Scientist: What is the target, and where does the binder sit on it?

Colleague: It is a bacterial spore germination immunoglobulin-like domain-containing protein from Bacillaceae, possibly just one domain of it. A 78-residue minibinder pairs with one of its strands and lays a helix against the neighbouring surface. All structures and binding outcomes here are predictions, with no measurements behind them.

Scientist: The target sequence is: MTTKASLYTGSVHHPSEEVESFTVTEENPSFKDVKVREVKGRYTVSGRACVSNGSFYYSVEDGHSVVLSETLLKVNKEAPNWTEFSIILPEMEGRTGNLFLNLYERDKGDGKVIHSYTVALP

The starting binder is: NHYYPFPKVKIKDGLSRRGLYLTLAQILKREYPDIRRATVDMEVEYDGEKYLIKADIEIKKNGSMKVEFKARRVPPPQ

Predicted starting complex, target first:
């Protein structure tokens, strides 16, 4: 399972009473205990990973475009073992909020993104 | 005992709805690390509007967290 986000909008007859629902699930087969620290404009992201082939990918996006291109990270153990990881992101000068780090694997057969985990960079 | 303090949260302008709720979930995880099952009411300022958001939080046996948000916009005074 991946980090999931869904948005509901019902029919609105009274704008002042609009209600929406949104669910965040942090259950993910490949990533857990993910934490973000910021020091001097750089983000350090750490956590644990359980990934095939001893590696996973990450990228940064702002909900509109890619800010940091897909990067491969090798870890010391592969599934079914959990191992720690740490990512030191480059400075993203000129940026203004709304940044998201995506952690994921790619399927060996068709290259599709699987087990995606999204981390807000506040 | 069933009540948690009502946090007021100001969110950066321009976040998408996905960004808003992911950020709120991260805040709740940080602020309430010992919650197993709870409902938290929040007052959130987002893109110039005020929202009252109810968060139903569940931490499952395997340690994963699920949060269901229900948000309603607070109308301007009339």

What holds them together?

Colleague: Met65, Val67, Phe69 and Ala71 in the binder's fourth strand form backbone hydrogen bonds with target Glu26, Val24, Phe22 and Glu20, respectively. From the helix, binder Tyr21, Leu22 and Ala25 cover target Phe22, Val24 and Phe100. Binder Arg17, Arg18 and Lys29 add salt bridges to target Glu20, Glu61 and Glu26.

Scientist: Describe the change in predicted affinity from the binder mutation Pro7Met.

Colleague: Predicted affinity rises, making this variant the current lead. Neither residue keeps a steady contact with the target, so the interface doesn't explain it. Replacing proline restores a backbone NH, which may suit the binder's first strand.

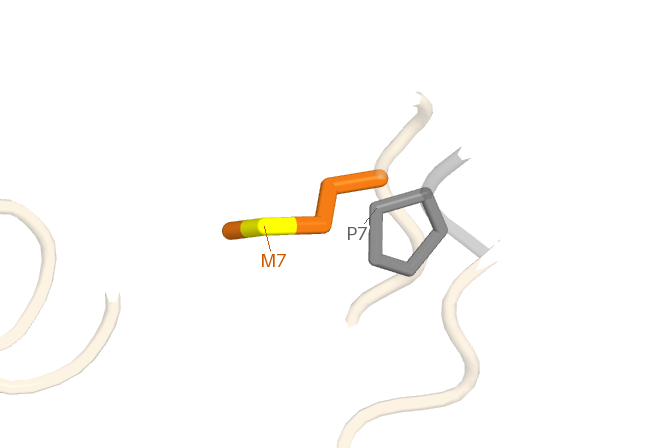
Pro7Met has no target residue near enough to draw; close-ups show old side chains gray, new ones orange and target residues blue. These views use one predicted model apiece and draw its polar contacts as dashes; the text counts only contacts that most of the models share.

Scientist: Is Leu15Tyr/Arg17Asp a weaker or stronger partner?

Colleague: Much weaker, the prediction suggests, with no reliable placement on the target. In the lead, loop residue Leu15 rests against target Gly97 and Asn98, while Arg17 pairs with target Glu20. Aspartate could repel that glutamate and tyrosine could crowd the loop, but their effects can't be separated.

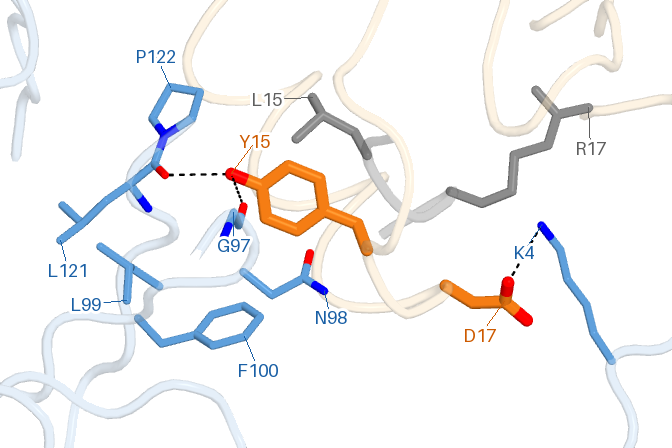
Leu15Tyr/Arg17Asp, with target Gly97, Asn98, Phe100 and Pro122.

Scientist: Any binding benefit from Ser64Thr/Lys70Arg?

Colleague: No predicted benefit and no harm, so the lead stays. Both sit in the fourth strand. Threonine meets target Glu27 as serine does, and arginine, like lysine, only grazes target Glu20 and Ser21, now brushing Glu18 too. Binder Ala71 gains a backbone hydrogen bond with target Val19, and binder Arg72 reaches target Glu18, without evident payoff.

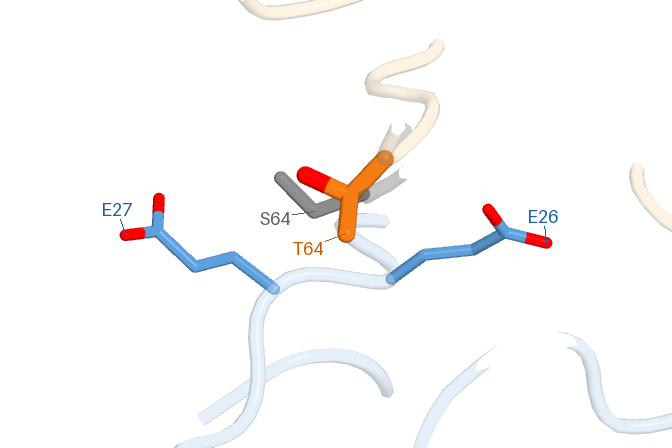
Ser64Thr beside target Glu26 and Glu27.

Scientist: How does predicted affinity change with Gly14His?

Colleague: It is predicted to fall. Binder Gly14 lies in a loop, just brushing target Asn98, and with histidine the binding mode becomes uncertain. The loop may need a backbone shape that glycine adopts more easily.

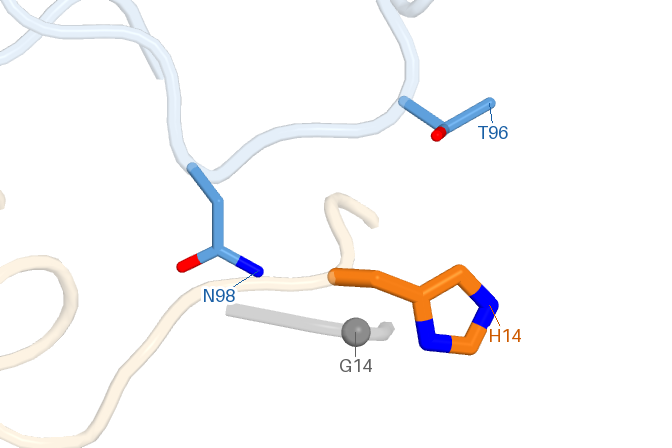
Gly14His overlaid on the lead's pose, near target Thr96 and Asn98.

Scientist: Does Leu22Tyr make a weaker or stronger partner?

Colleague: Weaker, by the prediction. Leu22 reaches from the binder's helix to target Val24 and Phe100, whereas the variant has no dependable docking position. That hydrophobic patch probably accommodates leucine better than a longer ring tipped with a hydroxyl.

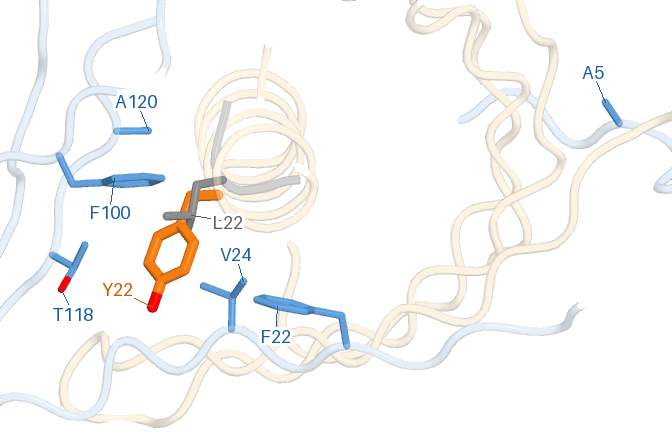
Leu22Tyr among target Phe22, Val24, Phe100, Thr118 and Ala120.

Scientist: Does binding gain anything from Tyr21Phe/Lys60Phe?

Colleague: Nothing. It's a large predicted liability, leaving the complex poorly defined. Binder Tyr21 lies against target Phe22 and hydrogen-bonds to Glu20, while binder Lys60, in the third strand, forms a salt bridge with target Glu27. Phenylalanine can make neither polar interaction, though either mutation could be responsible.

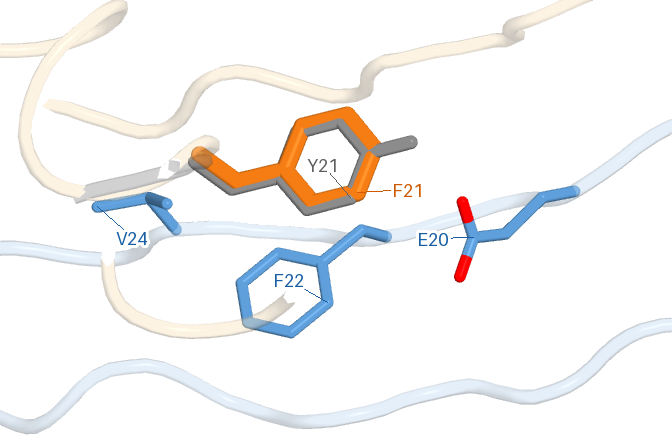
Tyr21Phe overlaid on the lead's pose, with target Glu20, Phe22 and Val24.

Scientist: Describe what Gln26Lys/Lys66Arg/Ala71Lys does.

Colleague: Predicted affinity falls, and no trustworthy arrangement emerges. In the lead, Gln26 hydrogen-bonds from the helix to the backbone of target Ala120, Lys66 leans on target Thr23, and Ala71 pairs with target Glu20 through the backbone. Losing glutamine's amide may matter, as may added bulk along the paired strand.

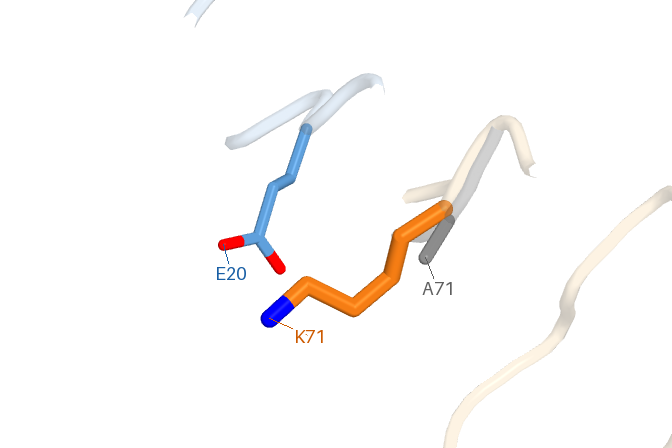
Ala71Lys overlaid on the lead's pose, beside target Glu20.

Scientist: Is Ala25Ser/Gln26Leu/Asp56His weaker or stronger?

Colleague: Far weaker, as modelled, with no clear way of docking. Binder Ala25 sits against target Val24, where serine would put a hydroxyl by a nonpolar surface. Leucine cannot replace Gln26's hydrogen bond to target Ala120. Asp56, in the binder's third strand, has no lasting target contact, so the helix mutations are likelier culprits, though neither is isolated.

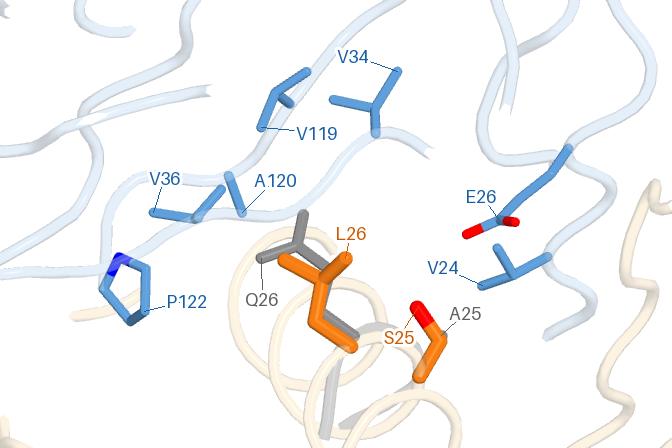
Gln26Leu and Ala25Ser overlaid on the lead's pose, with target Val24, Glu26 and Ala120.

Scientist: Any benefit from Lys66Ser?

Colleague: None. It's a major predicted liability, and the binder's placement becomes doubtful. Binder Lys66 lies against target Thr23 across the paired strands. Serine may be too short to supply that packing, and it removes a positive charge near an acidic site.

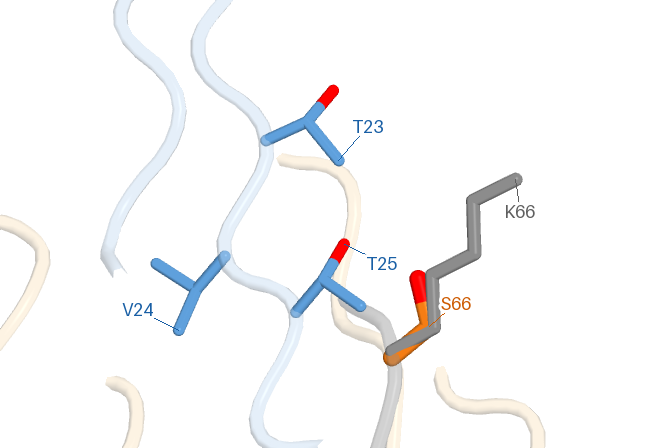
Lys66Ser overlaid on the lead's pose, with target Thr23, Val24 and Thr25.

Scientist: What happens with Gly14Gln?

Colleague: Computed affinity drops. The lead's light touch on target Asn98 gives way to an unsettled complex, as with histidine. Two different side chains faring poorly suggests that this binder loop needs glycine's small size or flexibility.

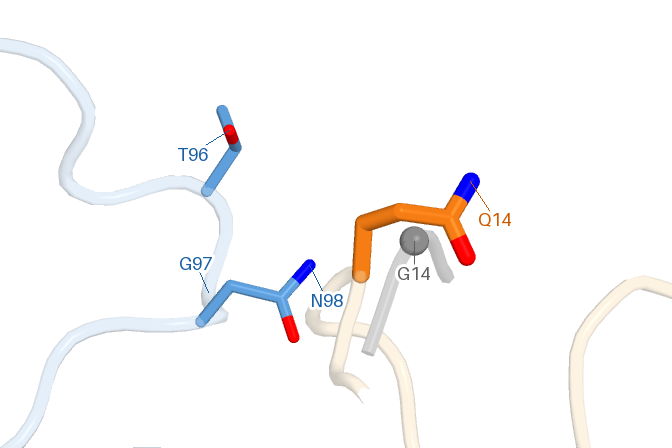
Gly14Gln overlaid on the lead's pose, near target Thr96, Gly97 and Asn98.

Scientist: Is Leu15Met a weaker or stronger partner?

Colleague: Stronger, the prediction suggests, so it joins Pro7Met in the current lead. Leucine contacts target Gly97 and Asn98, while methionine contacts Gly97 and Pro122. Its flexible, unbranched chain may reach the nonpolar proline ring more comfortably.

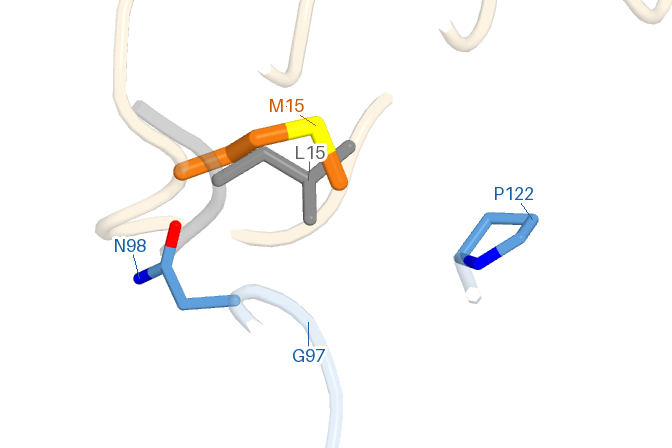
Leu15Met with target Gly97, Asn98 and Pro122.

Scientist: Any binding benefit from Lys12Met/Met15Leu?

Colleague: None. Predicted binding suffers badly, and the docking is unreliable. This undoes Met15 and removes the charge of binder Lys12, a loop residue skimming target Thr96, Gly97 and Pro122. The earlier lead docks with Leu15 and differs only at position 12, which points to Lys12Met as harmful despite those light contacts.

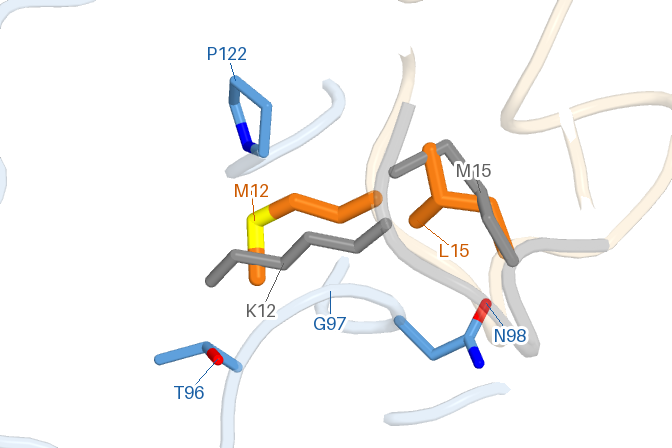
Lys12Met/Met15Leu overlaid on the lead's pose, with target Thr96, Gly97, Asn98 and Pro122.

Scientist: Describe the change from Ile59Val/Lys60Asp.

Colleague: Predicted affinity rises, and both third-strand mutations enter the current lead. Position 59 has no steady target contact either way, while position 60 trades a salt bridge with target Glu27 for a nearby like charge. The contacts don't explain the gain, but that bridge appears dispensable.

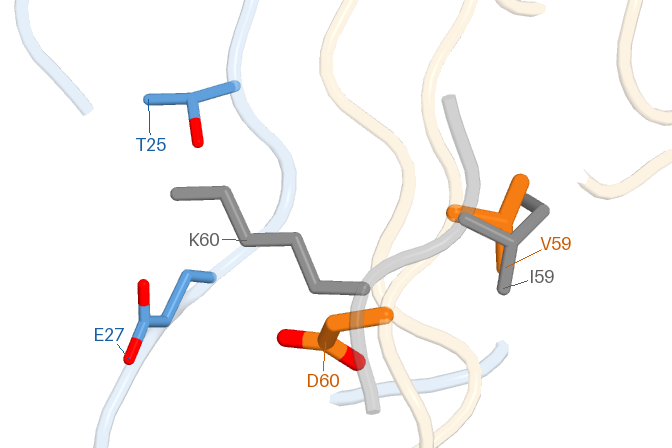
Lys60Asp and Ile59Val, with target Thr25 and Glu27.

Scientist: Is Ser16Thr/Tyr21Lys/Phe69His weaker or stronger?

Colleague: Much weaker, as computed, with no convincing bound arrangement. In the lead, loop residue Ser16 hydrogen-bonds to target Asn98, Tyr21 engages target Glu20 and Phe22, and Phe69 covers target Phe22 and Val24. Lysine and histidine plausibly spoil that aromatic cluster, and threonine's extra methyl could also disturb the loop.

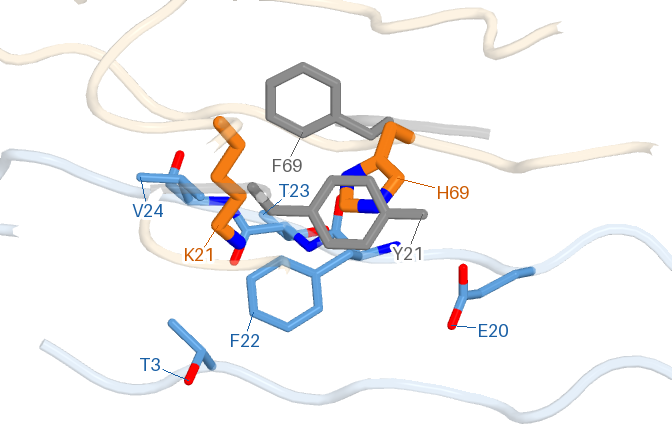
Phe69His and Tyr21Lys overlaid on the lead's pose, with target Glu20, Phe22 and Val24.

Scientist: Does Arg18Pro bring any benefit?

Colleague: No, it's a severe predicted liability. Binder Arg18 forms a salt bridge with target Glu61, hydrogen-bonds to Thr118 and rests on Phe100, while the variant finds no secure position. Proline offers neither the reach nor the charge, and may distort the helix.

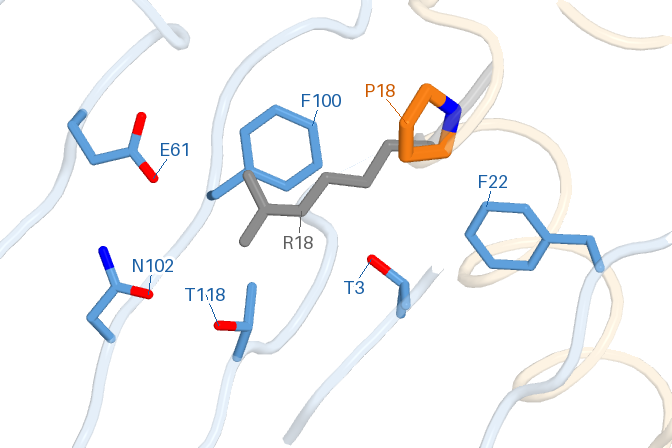
Arg18Pro overlaid on the lead's pose, with target Glu61, Phe100 and Thr118.

Scientist: How does the design respond to Pro5Phe/Glu49Asp/Glu58Lys?

Colleague: Predicted affinity rises, and all three join the current lead. None contacts the target steadily, before or after, so the cause is unclear. Removing another first-strand proline may steady the binder's sheet. In the third strand, Glu49Asp keeps its charge, while Glu58Lys makes the binder more positive, perhaps suiting the acidic site.

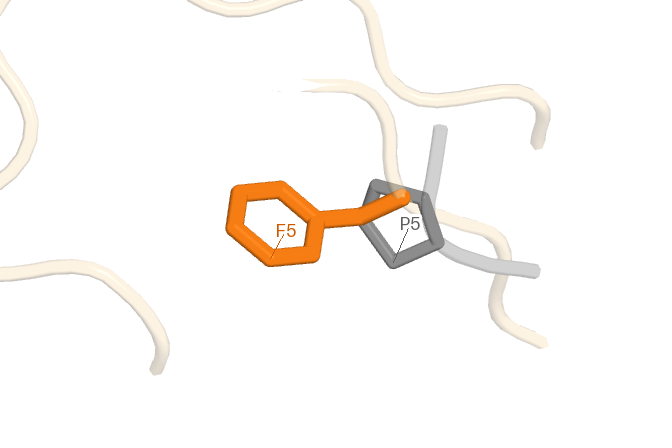
Pro5Phe, with no target residue near enough to draw.

Scientist: Is Phe69Ile a weaker or stronger partner?

Colleague: Far weaker, by the prediction, and its position on the target is unresolved. Binder Phe69 pairs its backbone with target Phe22 and lays its ring against Phe22 and Val24. Isoleucine is hydrophobic and suits strands, so the ring's size and flat shape probably matter.

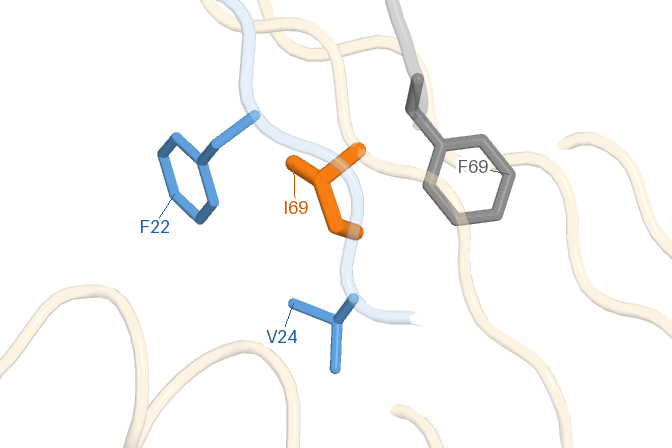
Phe69Ile with target Phe22 and Val24.

Scientist: Which design comes out best overall?

Colleague: The one carrying Pro5Phe/Pro7Met/Leu15Met/Glu49Asp/Glu58Lys/Ile59Val/Lys60Asp. It is predicted to be far better than the start, with a confidently modelled interface. Its sequence is: NHYYFFMKVKIKDGMSRRGLYLTLAQILKREYPDIRRATVDMEVEYDGDKYLIKADIKVDKNGSMKVEFKARRVPPPQ

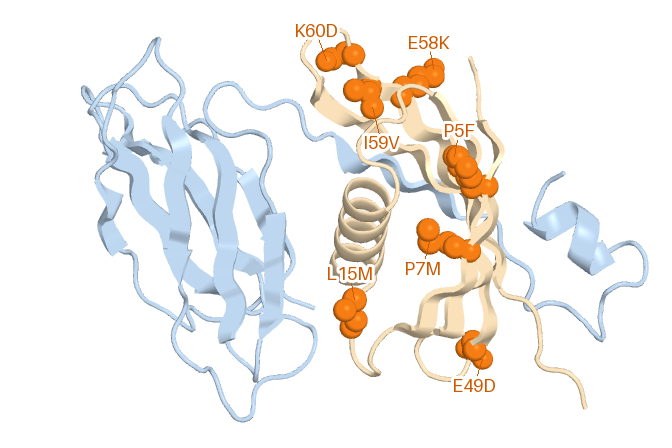
The final complex, with the target pale blue, the binder pale orange and side chains that differ from the start as orange spheres.

Scientist: So what does this target want from a binder?

Colleague: The predictions favor a strand paired along target Glu20 to Glu26, with closely fitted cover over target Phe22, Val24 and Phe100. On the binder, that means an aromatic Phe69 and an aliphatic Leu22. Single mutations also support a long, positive Arg18 facing target Glu61 and Thr118, a long Lys66 beside target Thr23, glycine at 14, and a flexible Met15 reaching target Pro122. Lys12 appears worth keeping too.

Evidence for the binder's positive Arg17, hydrogen-bonding Tyr21 and Gln26, and small Ala25 is less direct, since they change only in combinations. Away from the interface, the predictions favor replacing first-strand proline, and they tolerate losing the salt bridge to target Glu27. They disfavor a side chain at binder position 14, proline at 18, a short serine at 66, and polar or differently shaped residues over the target's hydrophobic patch.